Side-chain swaps in a minibinder against a DUF2087 domain-containing protein

The target is a DUF2087 domain-containing protein from Bacillaceae.

Target sequence: MPKKEKKRVIILLYISRKFQKNTYYTEKEVNEILKDVFEDFVMIRRYLIDYKFLNRNKEGTKYRVVNI

Starting binder sequence: SNEALAKFLEVIALGLEISDLFEEVDEESDPFKQMGYLLRIRSLLKELKKVAKHIKDPMEARVRSILRNSFEKDLRVSMKEVRRAMQ

A model of the two together, with the target as the first chain:
Amino acid sequence: MPKKEKKRVIILLYISRKFQKNTYYTEKEVNEILKDVFEDFVMIRRYLIDYKFLNRNKEGTKYRVVNI
Amino acid sequence: SNEALAKFLEVIALGLEISDLFEEVDEESDPFKQMGYLLRIRSLLKELKKVAKHIKDPMEARVRSILRNSFEKDLRVSMKEVRRAMQ
Repeated sequence: MPKKEKKRVIILLYISRKFQKNTYYTEKEVNEILKDVFEDFVMIRRYLIDYKFLNRNKEGTKYRVVNI
Repeated sequence: SNEALAKFLEVIALGLEISDLFEEVDEESDPFKQMGYLLRIRSLLKELKKVAKHIKDPMEARVRSILRNSFEKDLRVSMKEVRRAMQ
């Protein structure tokens, strides 16, 4: 794993704990949570999906913590 | 609980410190100084292992395992390279 990717994963793990399990969020609600941490929340939201910390439906209307 | 959160934050802090030390190794040209950083990384990985075993959340455990194994591989490779440079 690239070194910059490791730091990114650590930060995403920290951020992911701000979301409650078994809870659906709208995109606006996700953005509000992320804004408290990062001004550039769109990029972080994308990474949370791509690294499988969050799932979203195809329409982008429902987000939730990945359950494993 | 406050104790579980504290241990989680400790894992995050250790991971970030290890990541920063690997950056110091990359920026350093003197292999003897590089080895000093690598030995510190080794010590922090031992600490990470001790703290992380108390984390029970499945997602956190998955990420911990991936990061620890990746850091340990990087450390092994870097120590071999730096030792060779020290002759």

All structures and effects described here come from computational prediction, not from measurement.

1. H54F with K73Y likely favors complex formation relative to the starting binder. Position 54 lies in the binder's second helix and 73 in its third, and neither keeps a lasting hold on the target before or after the swaps. The contacts therefore leave the gain unexplained. Both swaps are kept, and this design becomes the baseline, the best so far, from which the next step is made and against which it is judged.

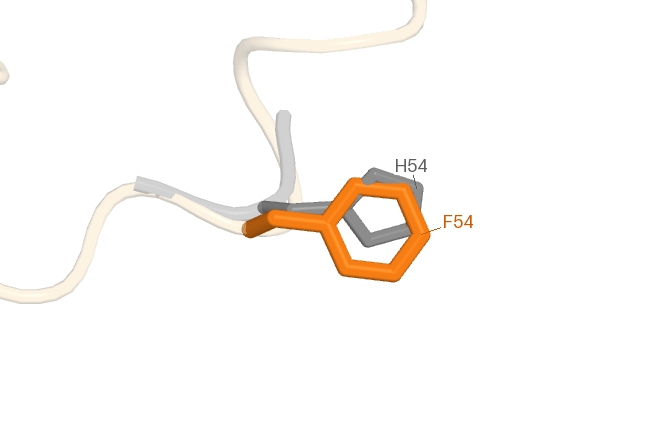
The H54F site, with no target residue near enough to draw; close-ups show the old side chain in gray, the new one in orange and target residues in blue. The close-ups each come from a single predicted structure, whose polar contacts are dashed; the discussion ignores those that don't recur across predictions.

2. E47K with A85R is predicted to weaken binding. These positions, in the second and third helices, also stay out of regular contact with the target. The swaps make the binder more positive, which might suit a lysine-rich partner poorly, but no direct contact accounts for the loss. The baseline stands.

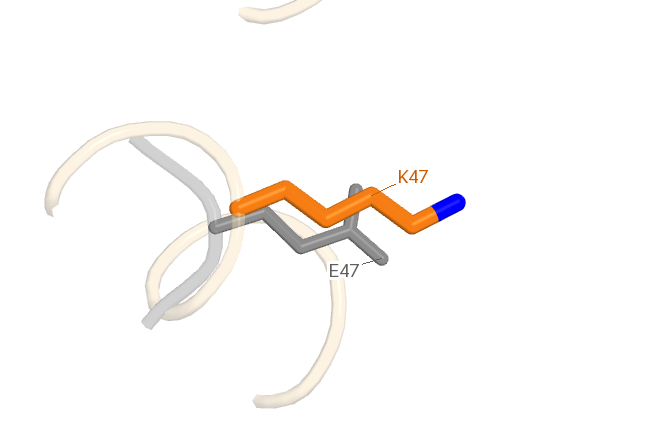
The E47K site, with no target residue within drawing range.

3. Should the binder carry I12M and V63F, its predicted affinity falls sharply. In the baseline, I12 of the first helix rests against target I10, L13 and Y14, while V63 of the third meets target L13 and F53. The variant cannot be placed reliably on the target. A longer methionine and a bulkier phenylalanine may overfill the space around target L13, though either alone could be responsible. Neither is kept.

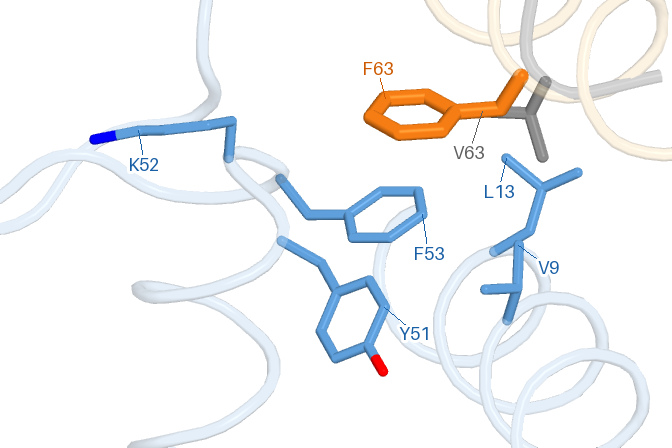
V63F beside target V9, L13, Y51, K52 and F53.

4. Modeling suggests that, upon F8Y and E23K, the binder loses much of its affinity. Both sit in the first helix, where F8 covers target L13, Y14 and R17, and E23 forms a salt bridge with target K7. No trustworthy arrangement emerges for the variant. Tyrosine adds a hydroxyl that may be awkward to bury, and lysine puts a positive charge where the target already offers one. The pair is discarded.

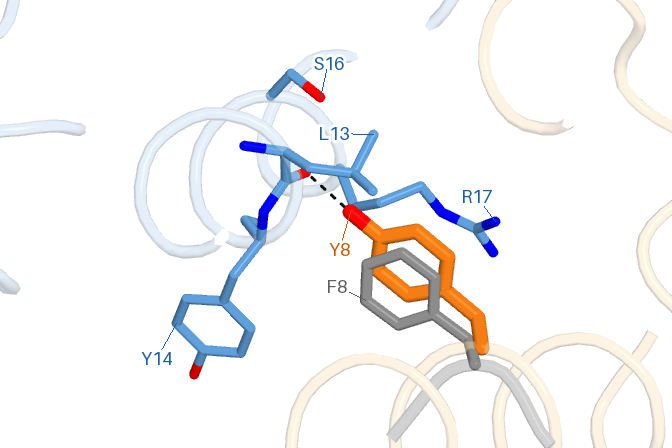
F8Y with target L13, Y14, S16 and R17.

5. D57W with P58F likely disfavors complex formation, and strongly so. D57, in the loop before the third helix, pairs with target K21, and P58 opens that helix against target I68. The variant's position on the target is uncertain. Two large aromatics remove both an acid and a proline well suited to starting a helix, which could disturb local shape as well as charge pairing. The baseline is unchanged.

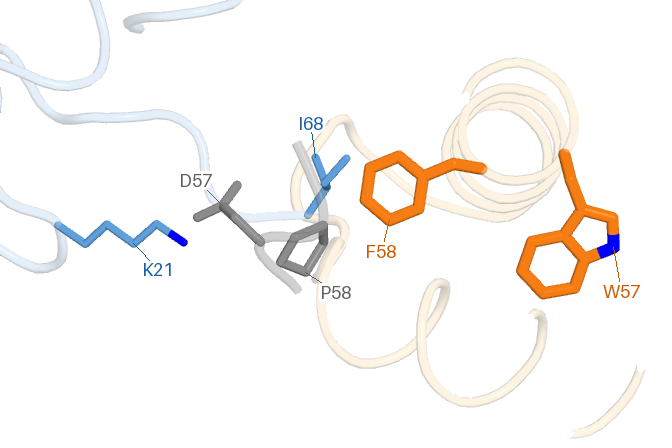
D57W and P58F near target K21 and I68, with the variant overlaid on the earlier design's pose.

6. M59N with F71Y is expected to weaken binding greatly. In the third helix, M59 spreads across target F53, V66 and I68, and F71 leans on target K6. The variant yields no dependable complex. Short, polar asparagine seems a poor substitute for methionine on so nonpolar a patch, but the hydroxyl added at 71 may also contribute. Both swaps are dropped.

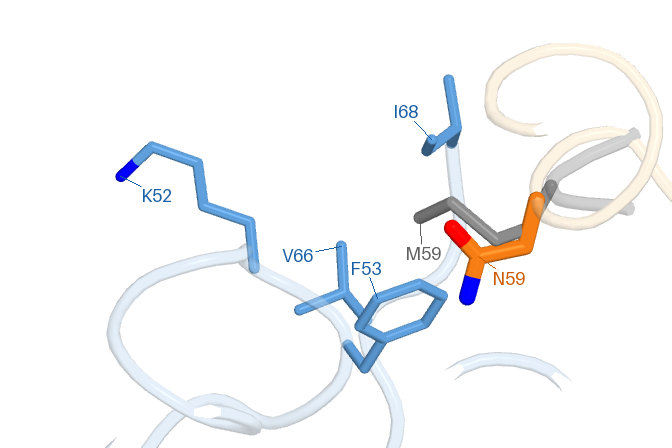
M59N among target K52, F53, V66 and I68.

7. Should the binder carry A4L and E60Q, its predicted affinity holds roughly steady. A4, early in the first helix, only grazes target R17, and L4 finds no consistent partner. E60, in the third helix, lies against target L13 and forms a salt bridge with R17, whereas neutral Q60 merely brushes both. That bridge therefore appears dispensable, unless L4 compensates in some unseen way. With no clear gain, the baseline stays.

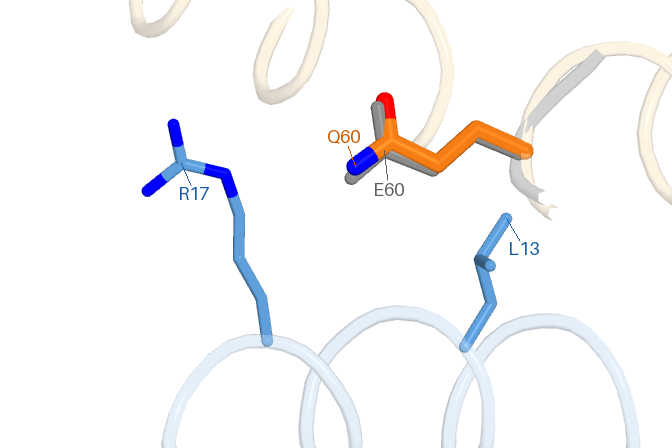
E60Q next to target L13 and R17.

8. Modeling suggests that, upon G15L and A85R, the binder gains a great deal of affinity. G15, in the first helix, has no side chain and scarcely reaches target I10. L15 settles against that residue, and binder F71 now meets it too. Position 85 remains away from the interface. Leucine plausibly fills a gap around target I10 while favoring a helix more than glycine does. This makes G15L the likelier source of the gain, although it is never tested alone. Both swaps join H54F and K73Y in the new baseline.

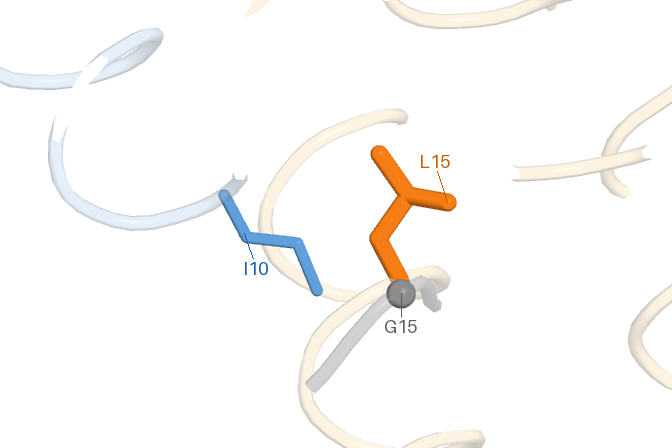
G15L alongside target I10.

9. L67W with S70F likely disfavors complex formation by a wide margin. In the third helix, L67 nestles among target K6, V9 and I10, and S70 touches and hydrogen-bonds to K6. W67 has no stable contact, F70 lies against target E5, V9 and Y51, and the whole binder shifts. Binder L5 picks up target R17, and binder L16 and S19 pick up target K7, but the salt bridges from D26 to target K3 and D57 to target K21 vanish, as does the contact of P58 with target I68. The larger rings seem to force a poorer fit, and are not retained.

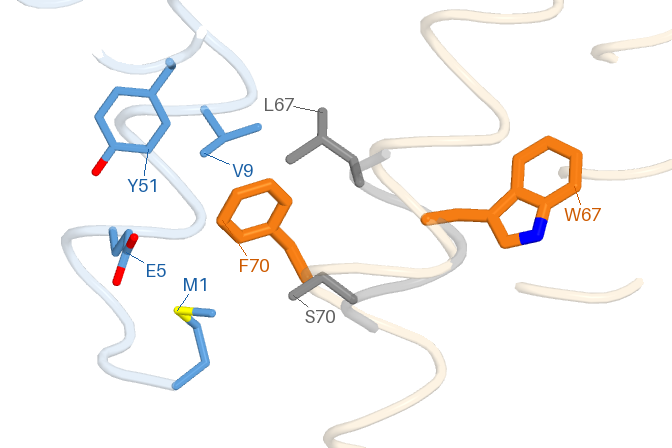
L67W and S70F with target M1, E5, V9 and Y51, the old binder superimposed on the new pose.

10. P58D with F71Y is predicted to weaken binding severely. Baseline P58 contacts target I68, and F71 now lies against both K6 and I10 of the target. The variant has no well-defined placement. Aspartate brings charge to a nonpolar contact, and tyrosine brings a hydroxyl toward another. Steps 5 and 6 also fare badly on changing one of these positions, which casts suspicion on both swaps without isolating either. The baseline is kept.

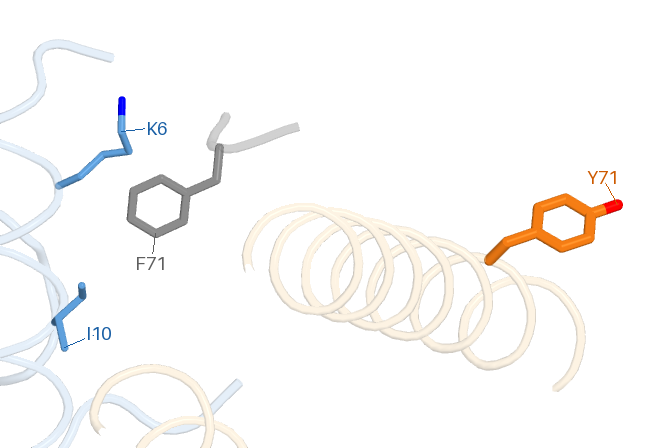
F71Y near target K6 and I10, with the variant overlaid on the earlier design's pose.

11. Should the binder carry I12L and L15I, its computed affinity drops steeply. I15 still touches target I10, as L15 does, but L12 keeps only I10 and gives up target L13 and Y14. Binder L9 also loses target Y14, D20 its salt bridge to target K7, and F71 its contact with target I10. The swaps merely exchange isomers, so this part of the first helix appears sensitive to where a side chain branches, and not just to how hydrophobic it is. The exchange is not adopted.

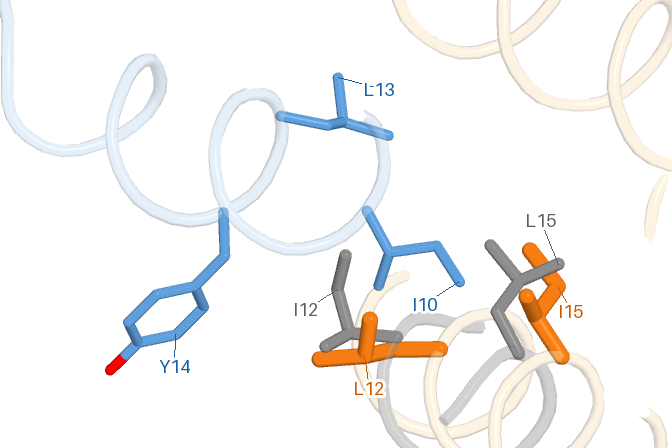
I12L and L15I facing target I10, L13 and Y14.

12. Modeling suggests that, upon E60D and F71L, the binder loses considerable affinity. The shorter D60 makes no salt bridge with target R17 and only skims L13. L71 keeps target K6 but no longer reaches I10. Since step 7 gives up the same bridge at little apparent cost, the reduced cover over target I10 is an attractive explanation, though aspartate's poorer fit to a helix may also matter. Neither swap goes forward.

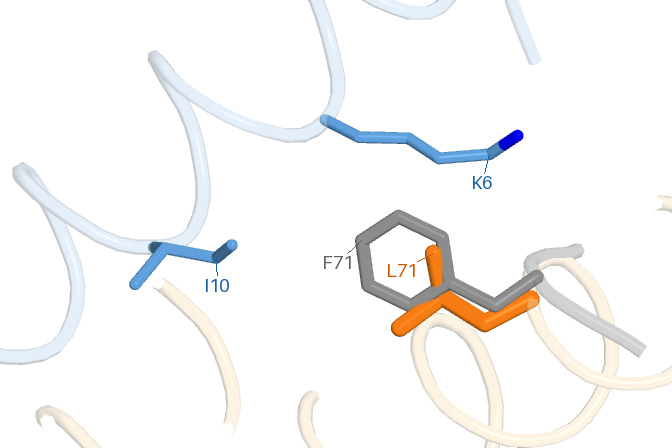
F71L beside target K6 and I10.

13. E23L with L67Q likely disfavors complex formation to a large degree. L23 trades the salt bridge with target K7 for contact with K3, and polar Q67 withdraws from target K6, V9 and I10. New contacts join binder L16, M59 and A61 to target K7, L13 and I68, respectively. Meanwhile D57 loses target K21, P58 loses target I68 and M59 loses target V66. Removing a charge pair and a nonpolar anchor together seems to unsettle even distant parts of the interface. The baseline remains.

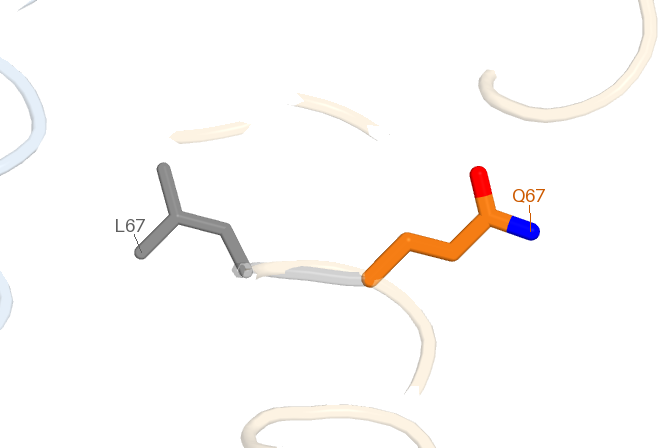
L67Q, with the old binder superimposed on the new pose and no target residue close enough to draw.

14. F22E with V63E has little predicted effect on binding. F22, in the first helix, makes only glancing contact with target K3, while E22 rests against it and forms a salt bridge with target K6. E63 still lies against target L13 and F53, perhaps through the nonpolar stem of its side chain. Binder M59 loses target V66, however, and S70 loses its hydrogen bond to target K6. Gains and losses may cancel, but position 63 evidently can accept a charged residue in this pairing. The swaps are not carried forward.

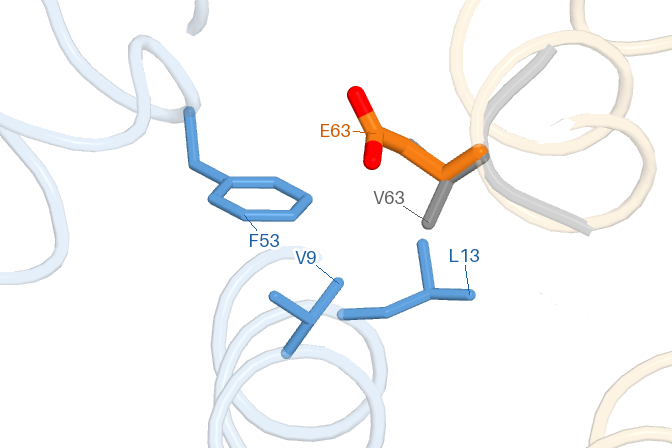
V63E against target V9, L13 and F53.

15. Should the binder carry L15F and D57N, its affinity is expected to fall. F15 stays in contact with target I10, and binder E60 gains close contact with target R17, but uncharged N57 only brushes target K21. The missing salt bridge could explain the decline, as could a ring that fits less neatly than leucine. The baseline holds.

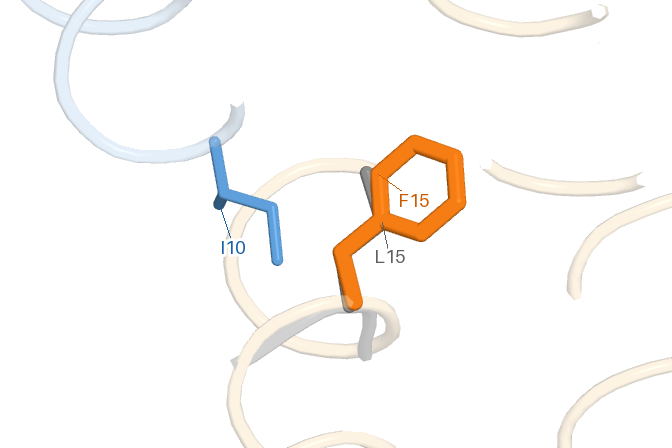
L15F next to target I10.

16. Modeling suggests that, upon E23D and S70R, the binder loses affinity. D23 preserves the salt bridge with target K7 and also touches and pairs with target K4. R70 abandons the contact and hydrogen bond that serine makes with target K6, instead pairing with target E5 and lying against V9. Binder M59 also loses target V66. Extra salt bridges thus do not guarantee a gain, and the long arginine may simply fit less well than serine. Both swaps are set aside.

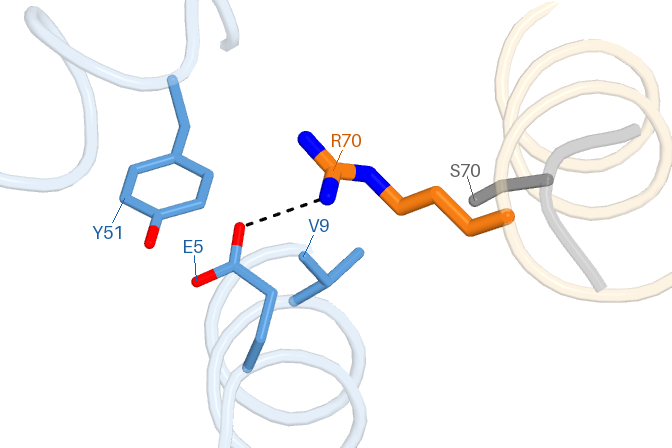
S70R with target E5, V9 and Y51, the old binder superimposed on the new pose.

17. E60D with L67K likely disfavors complex formation heavily. The swaps shorten the acid that pairs with target R17 and replace the leucine lying among target K6, V9 and I10. No convincing complex is predicted. Lysine would put a charge on a largely nonpolar patch beside another lysine, and the poor results with tryptophan and glutamine also point to a preference for leucine here. Yet E60D is present in the large loss of step 12 too, so it may share the responsibility. The baseline is retained.

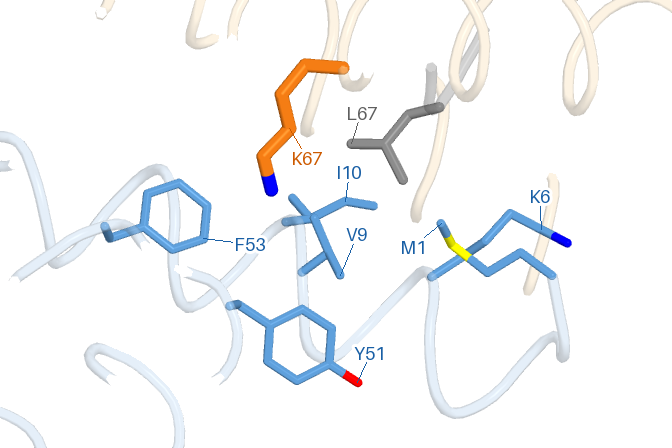
L67K among target K6, V9, I10, Y51 and F53, with the variant overlaid on the earlier design's pose.

The best design overall is that of step 8, carrying G15L, H54F, K73Y and A85R. Its interface is modeled with confidence, and it is predicted to bind far better than the starting binder.

Final binder sequence: SNEALAKFLEVIALLLEISDLFEEVDEESDPFKQMGYLLRIRSLLKELKKVAKFIKDPMEARVRSILRNSFEYDLRVSMKEVRRRMQ

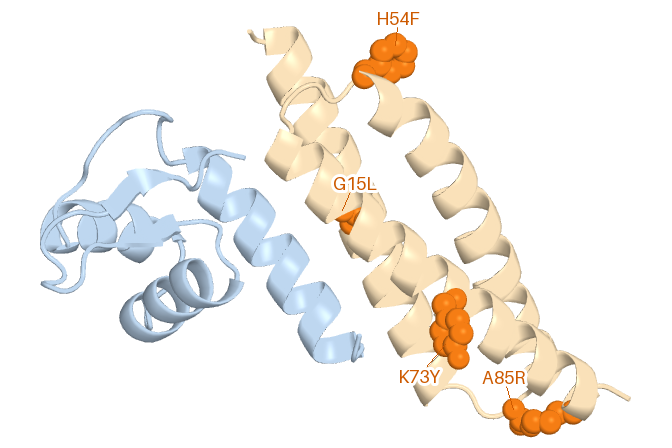
The whole final complex, with the target in pale blue, the binder in pale orange and the side chains that differ from the start as orange spheres.

The predictions favor a binder whose first and third helices closely cover the target's nonpolar surface around V9, I10, L13 and Y14. Binder F8, L9, I12, L15, L16, L67 and F71 supply much of that cover, and the largest gain accompanies tighter enclosure of target I10. Shape seems to matter, with isoleucine preferred at binder position 12, leucine at 15 and 67, and phenylalanine at 8 and 71. Binder P58 and M59 extend the nonpolar contact to target F53, V66 and I68, while position 63 accommodates valine or glutamate.

Around this core, the models favor acids facing the target's lysines: binder D20 and E23 toward target K7, D26 toward K3, D57 toward K21 and D74 toward K6. A small serine at binder position 70 suits target K6, and the bridge from binder E60 to target R17 appears less essential. Because every step pairs swaps, these individual preferences remain inferences. Taken together, they advise against bulkier residues at binder positions 63, 67 and 70, polar replacements at 58, 59, 67 and 71, aspartate at 60, and removal of the acids at 23 and 57.